# Minibinder design against a DUF7513 domain

The target is a DUF7513 domain-containing protein from Halogeometricum borinquense, and the sequence used may be just one domain of it. Its site consists mostly of strands and neighbouring loops, with hydrophobic side chains flanked by arginines. All structures and binding outcomes here are computed predictions, with no experimental measurement behind them.

Target sequence: MSLLEKYLAGFQLRSRKPTFEPGTRVSVFITGQDGTDLVARVGDSKIRITDAPVEYLNDRVLVEIDEFDDNDHVAEGTFIEKVGESSF

Starting binder, 71 residues: QPHHISEERRQQIQIFLYNAFYILEDYIDKGDKAKAQRMLDFARKFIKEEGILEEEYKEYFEDVRKEIAAL

The two are predicted to dock like this:
Amino acid sequence: MSLLEKYLAGFQLRSRKPTFEPGTRVSVFITGQDGTDLVARVGDSKIRITDAPVEYLNDRVLVEIDEFDDNDHVAEGTFIEKVGESSF
Amino acid sequence: QPHHISEERRQQIQIFLYNAFYILEDYIDKGDKAKAQRMLDFARKFIKEEGILEEEYKEYFEDVRKEIAAL
Repeated sequence: MSLLEKYLAGFQLRSRKPTFEPGTRVSVFITGQDGTDLVARVGDSKIRITDAPVEYLNDRVLVEIDEFDDNDHVAEGTFIEKVGESSF
Repeated sequence: QPHHISEERRQQIQIFLYNAFYILEDYIDKGDKAKAQRMLDFARKFIKEEGILEEEYKEYFEDVRKEIAAL
């Protein structure tokens, strides 16, 4: 199997575009900042997180999904709490 | 039963894994061997503790381990 065929078969999982159900809670690492919002990348989908303290960048947080846009694969979520005091 | 798996729990585990894999692959792309290894170790521990999906991602974890070792 060529390297290109491996990529097309989903070898690199961040090319997947997971969907989100409004009203559910998910746990994610905050991966970046976009303007005033914090952002968690989930494959090639994105959660824009409101009300999260900026010091939680790169930390794991619990987020409630408020909305999801199927067209651009962006969810809007509200910060609930920091999760996990483990080594990560 | 302690091992009853709802579709919601499976989805939550997969969302976290895709989030962790994004971070892991970004560290590999940047050549940050130490952070990539720590993220790989974290994700491996997480999936083992959850008790499902470990076999589904086994080949991915081995492929990534090899890429990190080559950094």

The binder has three helices, and helix 1 makes most of the contacts. Each round mutates the parent sequence, meaning the best design so far. Residues belong to the binder unless marked as the target's.

## Helix 1 and the target's strands

Round 1 combines Ile15 to Gln, Phe16 to His, Asn19 to Tyr and Tyr57 to Ile. The predicted outcome is a large loss of affinity, with no reliable placement of the binder. In the parent, Ile15 sits against target Phe20, Val26 and Val42, Phe16 against target Phe29 and Arg60, and Tyr57 of helix 3 against target Leu13. Asn19 hydrogen-bonds to the backbone of target Phe29 and Arg41. Added polarity at the hydrophobic contacts and added bulk at position 19 are both plausible causes.

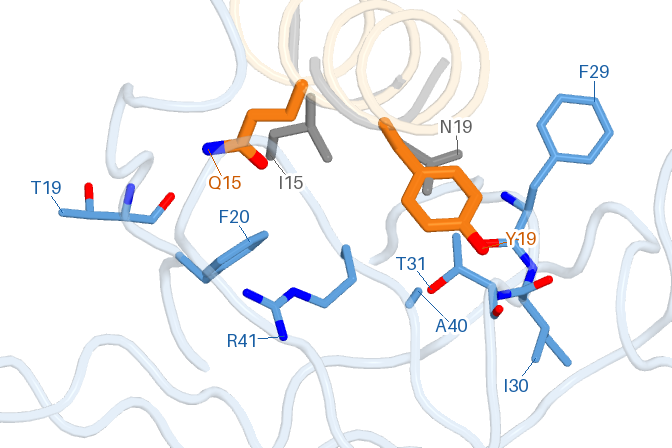
Asn19 to Tyr and Ile15 to Gln, laid onto the parent's pose near target Phe20, Phe29 and Arg41, with old side chains gray, new ones orange and target residues blue. Throughout, dashed lines are the polar contacts of just the one model drawn; the text counts only contacts that most of the models share.

Round 2 makes Ile23 to Glu and Asp63 to Thr. Judged against the parent sequence, the modelled hold is much looser. Ile23 covers target Phe29 and Thr31, whereas Glu hydrogen-bonds to that threonine but leaves the ring. Thr63 in helix 3 picks up target Leu3. The new contacts apparently cannot repay the lost hydrophobic cover.

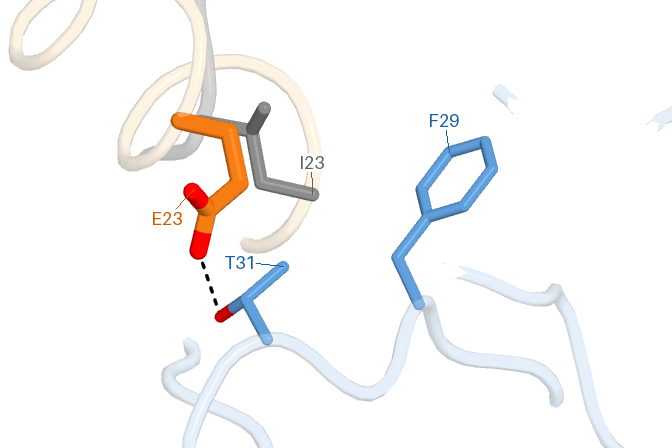
Ile23 to Glu beside target Phe29 and Thr31.

Round 3 changes the binder by Glu25 to Tyr, Asp29 to Glu, Arg38 to Val and Tyr57 to Ala. Impaired binding is predicted to follow. Tyr25 finds target Leu3 and Leu4, position 29 stays free, and Val38 in helix 2 drops a glancing contact with target Phe88. Ala57 is too short to replace the ring on target Leu13, which may outweigh the contacts gained here and elsewhere.

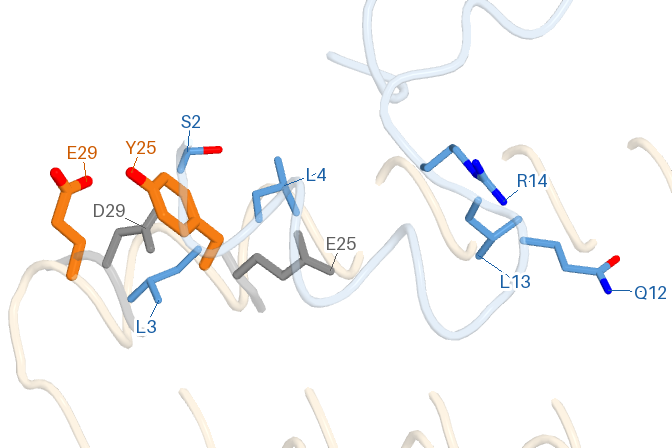
Glu25 to Tyr and Asp29 to Glu, with target Leu3, Leu4 and Leu13.

Round 4 tries Asn19 to Asp and Phe21 to Leu, after which the complex shows severely impaired predicted binding and no dependable pose. Phe21 has no steady target contact, so suspicion falls on position 19. Asp matches Asn in size, but it cannot donate a side-chain hydrogen bond and would bring a charge up against target Val28, Phe29 and Val42.

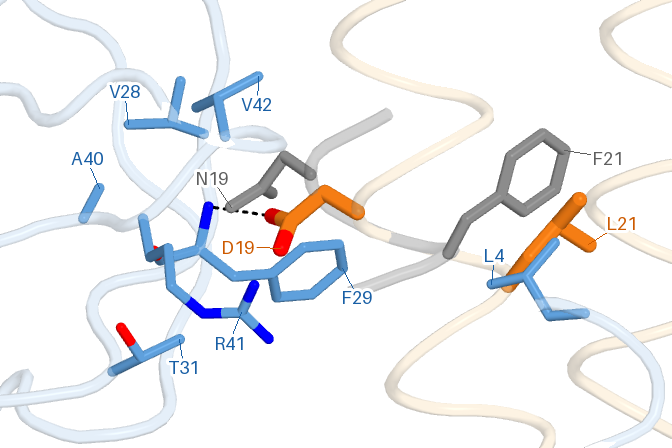
Asn19 to Asp and Phe21 to Leu, with target Leu4, Phe29 and Arg41.

## Helix 2 and the target's Phe29

Round 5 sets Tyr22 to Phe, Asp26 to Thr, Arg38 to Thr and Phe42 to Tyr against the parent sequence, and the predicted advantage goes heavily to the parent. Phe22 keeps target Arg41 and adds target Thr31. Tyr42 stays on target Phe29 and gains a hydrogen bond to target Arg60, while neither threonine engages. These contacts do not explain the loss.

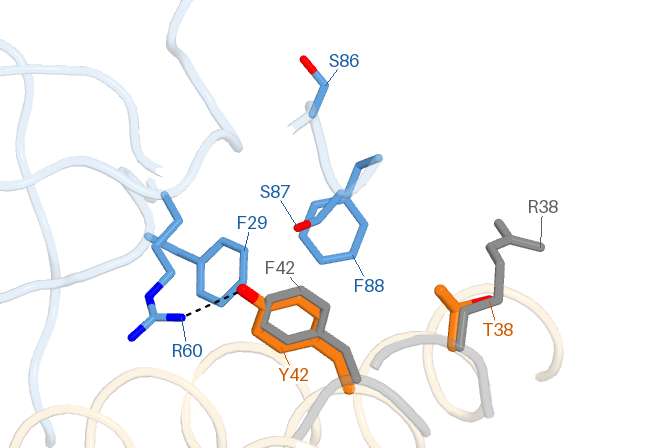
Phe42 to Tyr and Arg38 to Thr near target Phe29, Arg60 and Phe88.

Round 6, Asp26 to Lys with Phe42 to Met, computes as negative for binding. Lys26 gains a hydrogen bond to the backbone of target Thr31. Met42 retains target Phe29 and extends to target Ser86, Ser87 and Phe88. A flexible chain may support the target's ring less well than an aromatic does, but the two mutations are not separated.

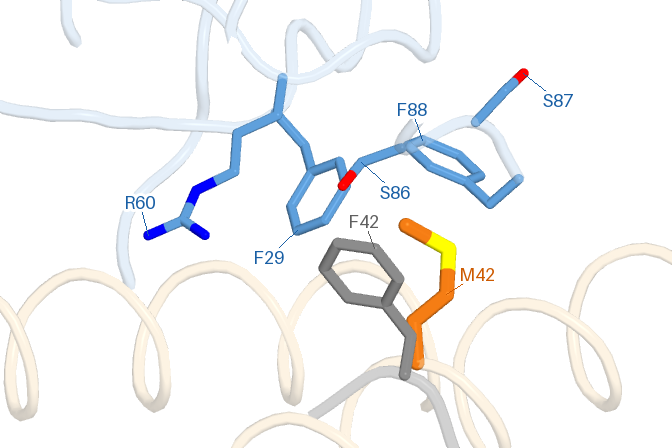
Phe42 to Met among target Phe29, Ser86, Ser87 and Phe88.

## The aromatic side chains of helix 1

Round 7 pairs Tyr18 to Asp with Asp29 to Ser, for a predicted loss of affinity. Asp18 keeps target Pro18 and Val42 and the backbone hydrogen bond to target Gly43, but no longer reaches target Leu13. Position 29 remains free, so the likelier cost is a short, charged side chain on a nonpolar surface.

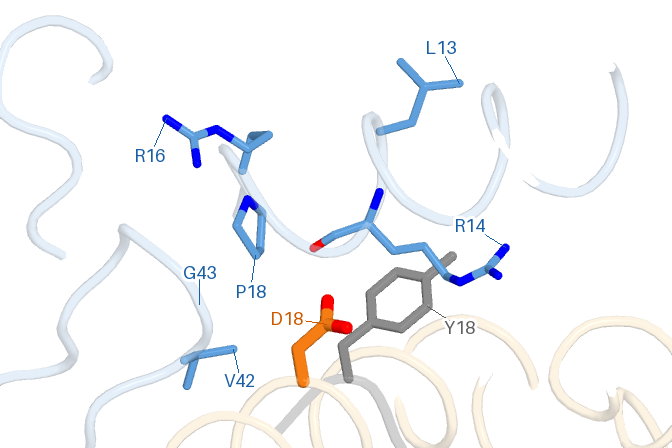
Tyr18 to Asp near target Leu13, Pro18, Val42 and Gly43.

Round 8 brings Phe16 to Leu, Tyr22 to His, Tyr57 to His and Tyr60 to Gln. The variant's computed hold is far looser than the parent's. Leu16 and His22 keep their partners, while His57 moves from target Leu13 to Phe11 and Gln60 meets target Tyr7. Gln12 loses its hydrogen bond to the backbone of target Arg25, and Ile15 loses target Val26. Shrinking several aromatics together may unseat that end of helix 1.

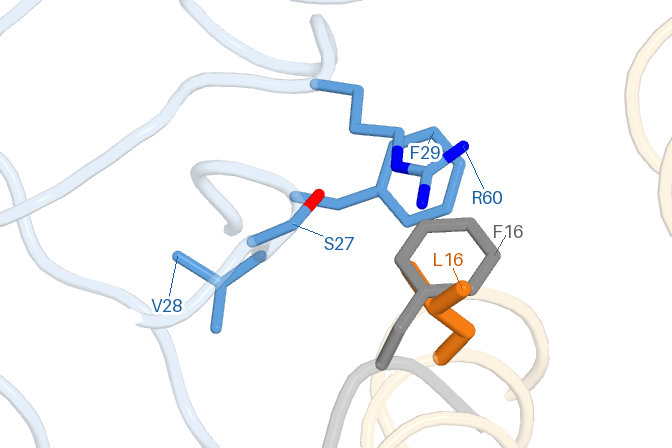
Phe16 to Leu beside target Phe29 and Arg60.

Round 9 introduces Gln12 to Arg, Asn19 to Gln, Tyr22 to Phe and Glu25 to Trp. The expected result is a major impairment. Arg12 trades its hydrogen bond for contact with target Arg25 and Val26, and Trp25 meets target Leu3 and Leu4. Gln19 keeps the backbone bonds, but the binder shifts: Phe22 leaves target Arg41, Ile15 leaves target Val42, and Ile23 leaves target Thr31. The longer amide may make its bonds only by displacing the helix.

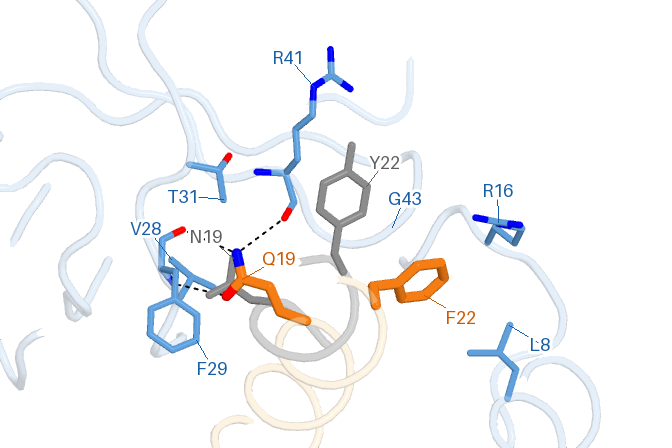
Asn19 to Gln and Tyr22 to Phe, with target Arg16, Phe29, Arg41 and Gly43.

Round 10 makes Tyr18 to Lys, Phe21 to Lys, Ile23 to Phe and Glu25 to Gln. The modelled complex shows greatly impaired binding and no trustworthy pose. Positions 21 and 25 have no steady contacts to lose. Lys18 would put positive charge near target Arg16 and Phe23 would add bulk over target Thr31, though neither can be singled out.

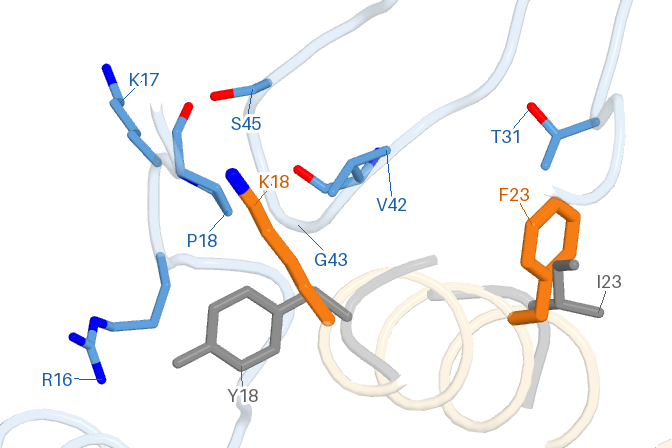
Tyr18 to Lys and Ile23 to Phe, laid onto the parent's pose near target Arg16, Pro18 and Thr31.

## Along helix 1 and out to helix 3

Round 11 compares Gln11 to Asn plus Gln14 to Ile with the parent sequence, and the predicted advantage goes to the variant. Gln11 only grazes target Thr19, whereas the shorter Asn hydrogen-bonds to its backbone. Position 14 has no steady contact before or after. The new bond is a plausible cause, though not an isolated one, and both mutations enter the parent sequence.

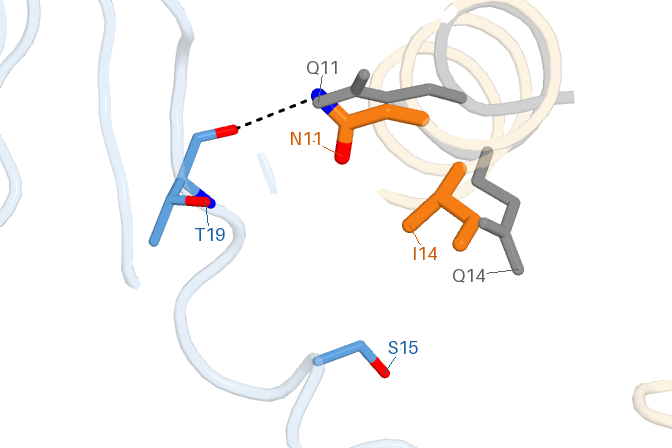
Gln11 to Asn and Gln14 to Ile near target Ser15 and Thr19.

Round 12, with Asn19 to Gln, Phe42 to Ile, Glu56 to Tyr and Tyr57 to Phe, computes as strongly negative for binding. Ile42 keeps target Phe29 and Phe88, Phe57 stays on target Phe11, and Tyr56 gains hydrogen bonds to the backbone of target Tyr7, Gly10 and Phe11. Gln19 again keeps its bonds while the binder shifts, and Ile15 loses target Phe20, Val26 and Val42. Peripheral gains seem a poor exchange for that patch.

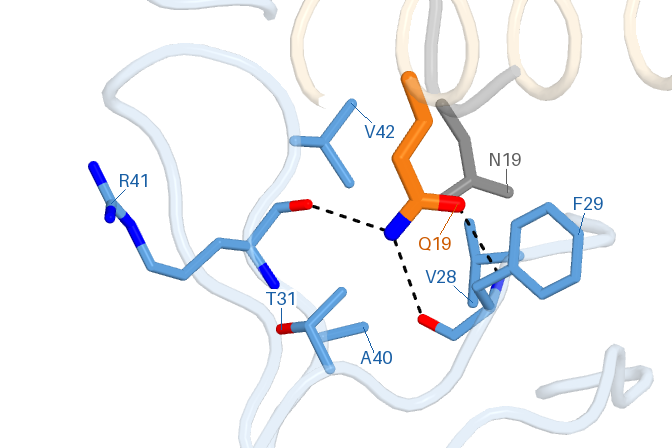
Asn19 to Gln among target Val28, Phe29, Arg41 and Val42.

Round 13 combines Ile14 to Val, Ala20 to Ile, Tyr22 to Trp and Asp63 to Glu, for a predicted gain of affinity. Ile20 reaches target Phe29, which Ala does not, and the broader Trp22 covers target Thr31 as well as Arg41. Val14 stays free, Glu63 gives up target Leu3, and Tyr57 regains target Leu13. Extra nonpolar cover probably helps, although Phe22 also reaches the threonine in round 5 without a gain. All four mutations are carried forward.

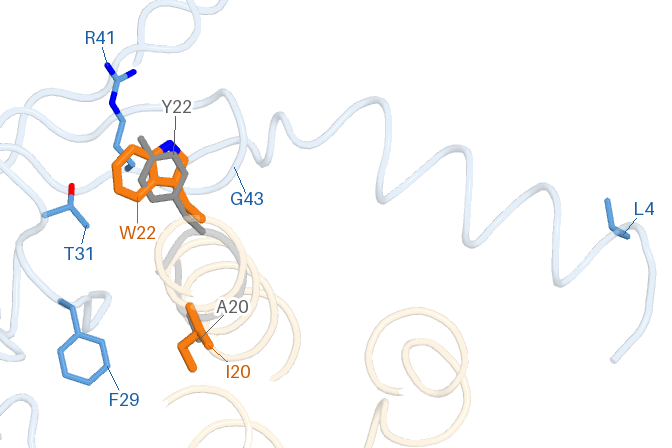
Tyr22 to Trp and Ala20 to Ile, with target Phe29, Thr31 and Arg41.

Round 14 tries Leu40 to His and Glu56 to Asp. The predicted hold is neither firmer nor looser, so the parent sequence stays. Position 40 in helix 2 remains off the target and Asp56 merely brushes target Phe11, consistent with little effect.

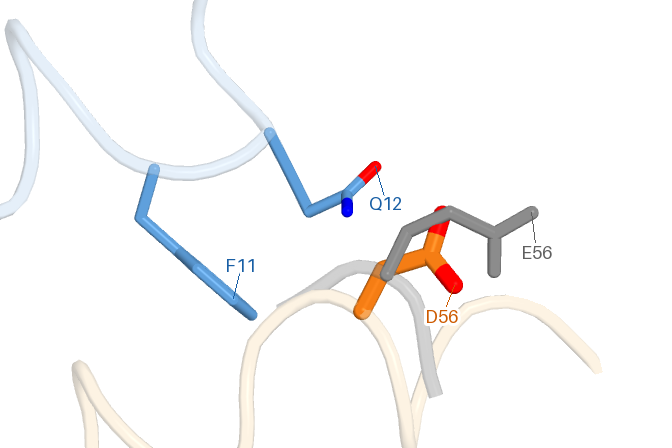
Glu56 to Asp near target Phe11 and Gln12.

Round 15 applies Ile15 to Leu, Phe21 to Tyr, Met39 to Gln and Glu55 to Thr, and the model predicts impairment. Leu15 keeps target Phe20 but exchanges target Val26 and Val42 for Pro18. Tyr21 gains target Tyr7, Gln39 skims target Phe29 and Ser87, and Thr55 stays free. Isoleucine's branching may fit the valines better than leucine's.

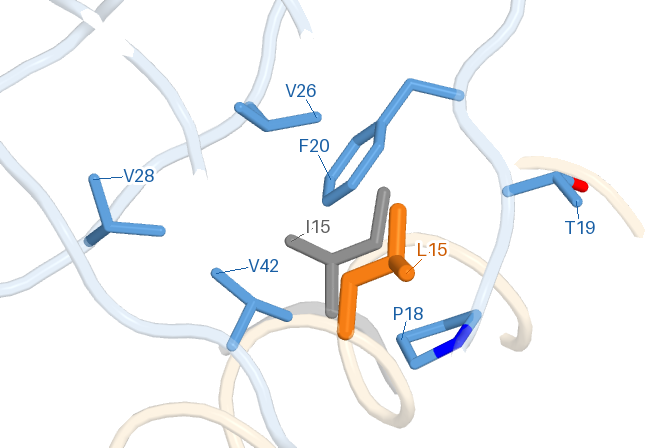
Ile15 to Leu among target Pro18, Phe20, Val26 and Val42.

## The Phe29 patch and the polar rim

Round 16 makes Phe16 to Val, Asn19 to Asp, Ile23 to Leu and Lys58 to Trp. The complex shows sharply impaired predicted binding, and its pose is uncertain. Lys58 has no steady contact, but the other positions all touch target Phe29. The result echoes round 4, which also carries Asp19.

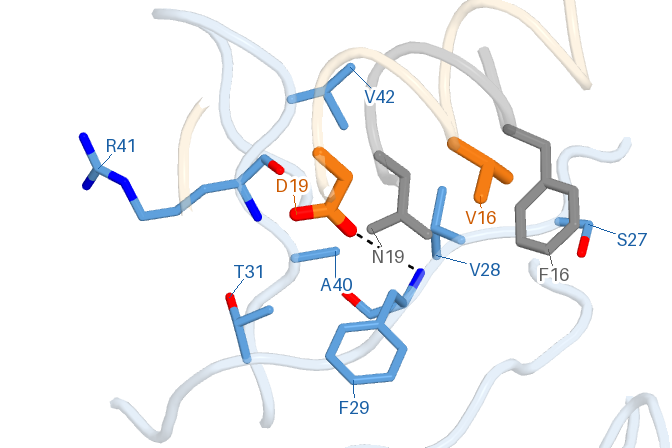
Asn19 to Asp and Phe16 to Val near target Val28, Phe29 and Arg41.

Round 17 weighs Phe16 to Leu and Ile23 to Phe against the parent sequence, with the computed advantage to the parent. Leu16 holds target Phe29 but loses target Val28 and Arg60. Phe23 keeps its partners and adds target Ile30, while Glu25 comes close to target Glu5. Reduced packing and like-charge repulsion could both contribute.

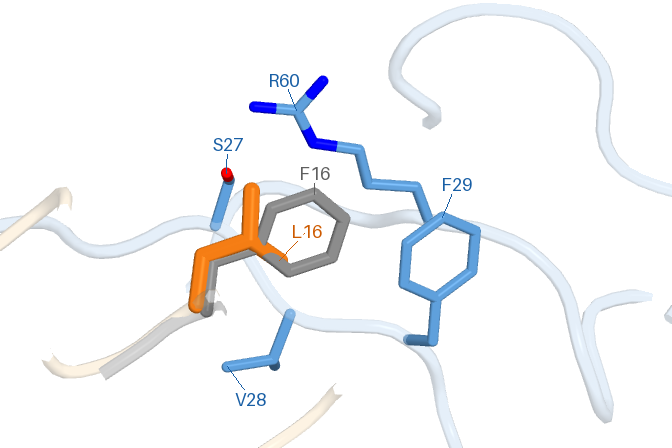
Phe16 to Leu with target Val28, Phe29 and Arg60.

Round 18, Phe16 to Tyr with Asn19 to Met, computes as very negative for binding and yields no convincing pose. Met cannot reproduce the amide's hydrogen bonds to the target backbone, and Tyr adds a hydroxyl where the ring lies against target Val28, Phe29 and Arg60. Either could be responsible.

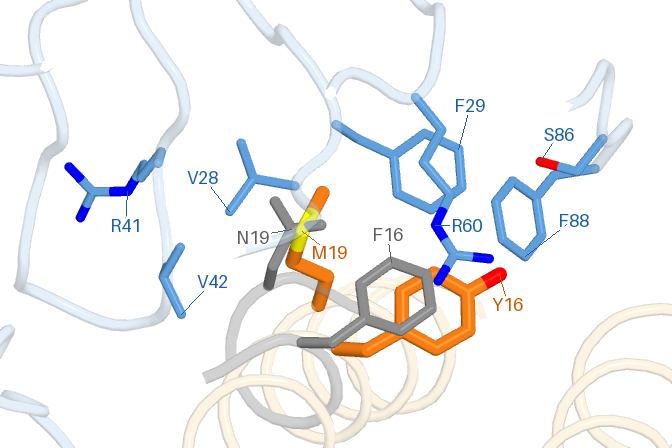
Asn19 to Met and Phe16 to Tyr near target Phe29, Arg41 and Arg60.

Round 19 pairs Gln12 to Glu with Glu25 to Asp. No real change in affinity is predicted, and the parent sequence stays. Glu12 loses the hydrogen bond to the backbone of target Arg25, while the previously free position 25 forms a salt bridge with target Arg14. The two effects may cancel.

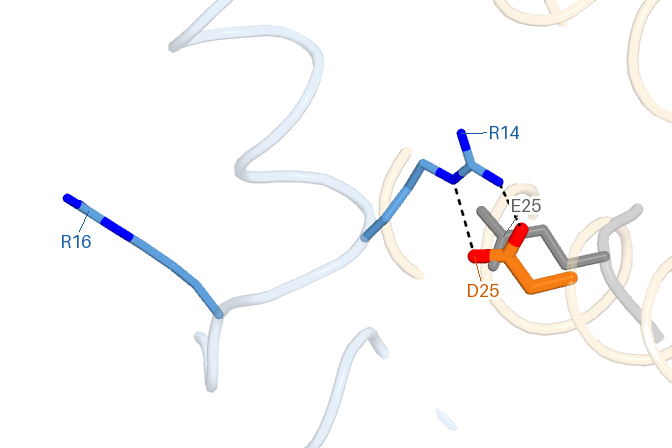
Glu25 to Asp near target Arg14 and Arg16.

## The design and its interface

The best design comes from round 13 and differs from the start by Asn11, Val14, Ile20, Trp22 and Glu63. It is predicted to bind far better than the start, with a confidently modelled interface.

Final binder: QPHHISEERRNQIVIFLYNIFWILEDYIDKGDKAKAQRMLDFARKFIKEEGILEEEYKEYFEEVRKEIAAL

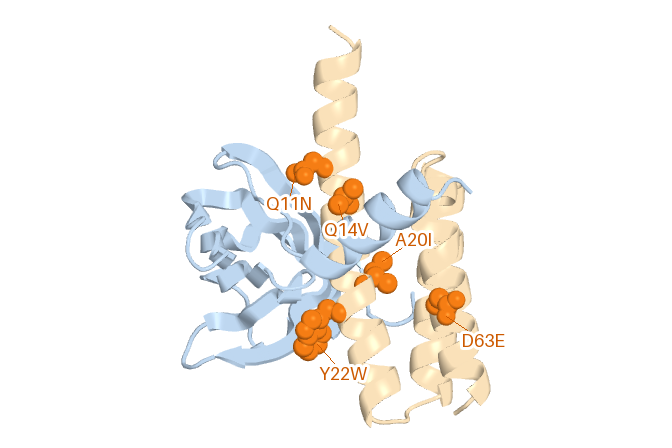
The whole final complex, with the target pale blue, the binder pale orange and side chains that differ from the start as orange spheres.

The predictions favor a helix laid across the target's strands, with Asn19 bonded to the backbone of target Phe29 and Arg41. Every variant replacing it fares far worse, though each carries other mutations too. Around it they favor Ile15 on target Phe20, Val26 and Val42, and hydrophobic cover for target Phe29 from Phe16, Ile20, Ile23 and Phe42. Large aromatics suit the flanks: Tyr18 on target Pro18 and Val42, Trp22 on target Thr31 and Arg41, and Tyr57 on target Leu13.

The rim appears more tolerant. Gln12's hydrogen bond seems exchangeable, and Asn11's is not among the final design's main contacts. The predictions argue against charges at positions 18, 19 and 23, smaller side chains at 16 and 57, and peripheral contacts gained at the cost of shifting helix 1.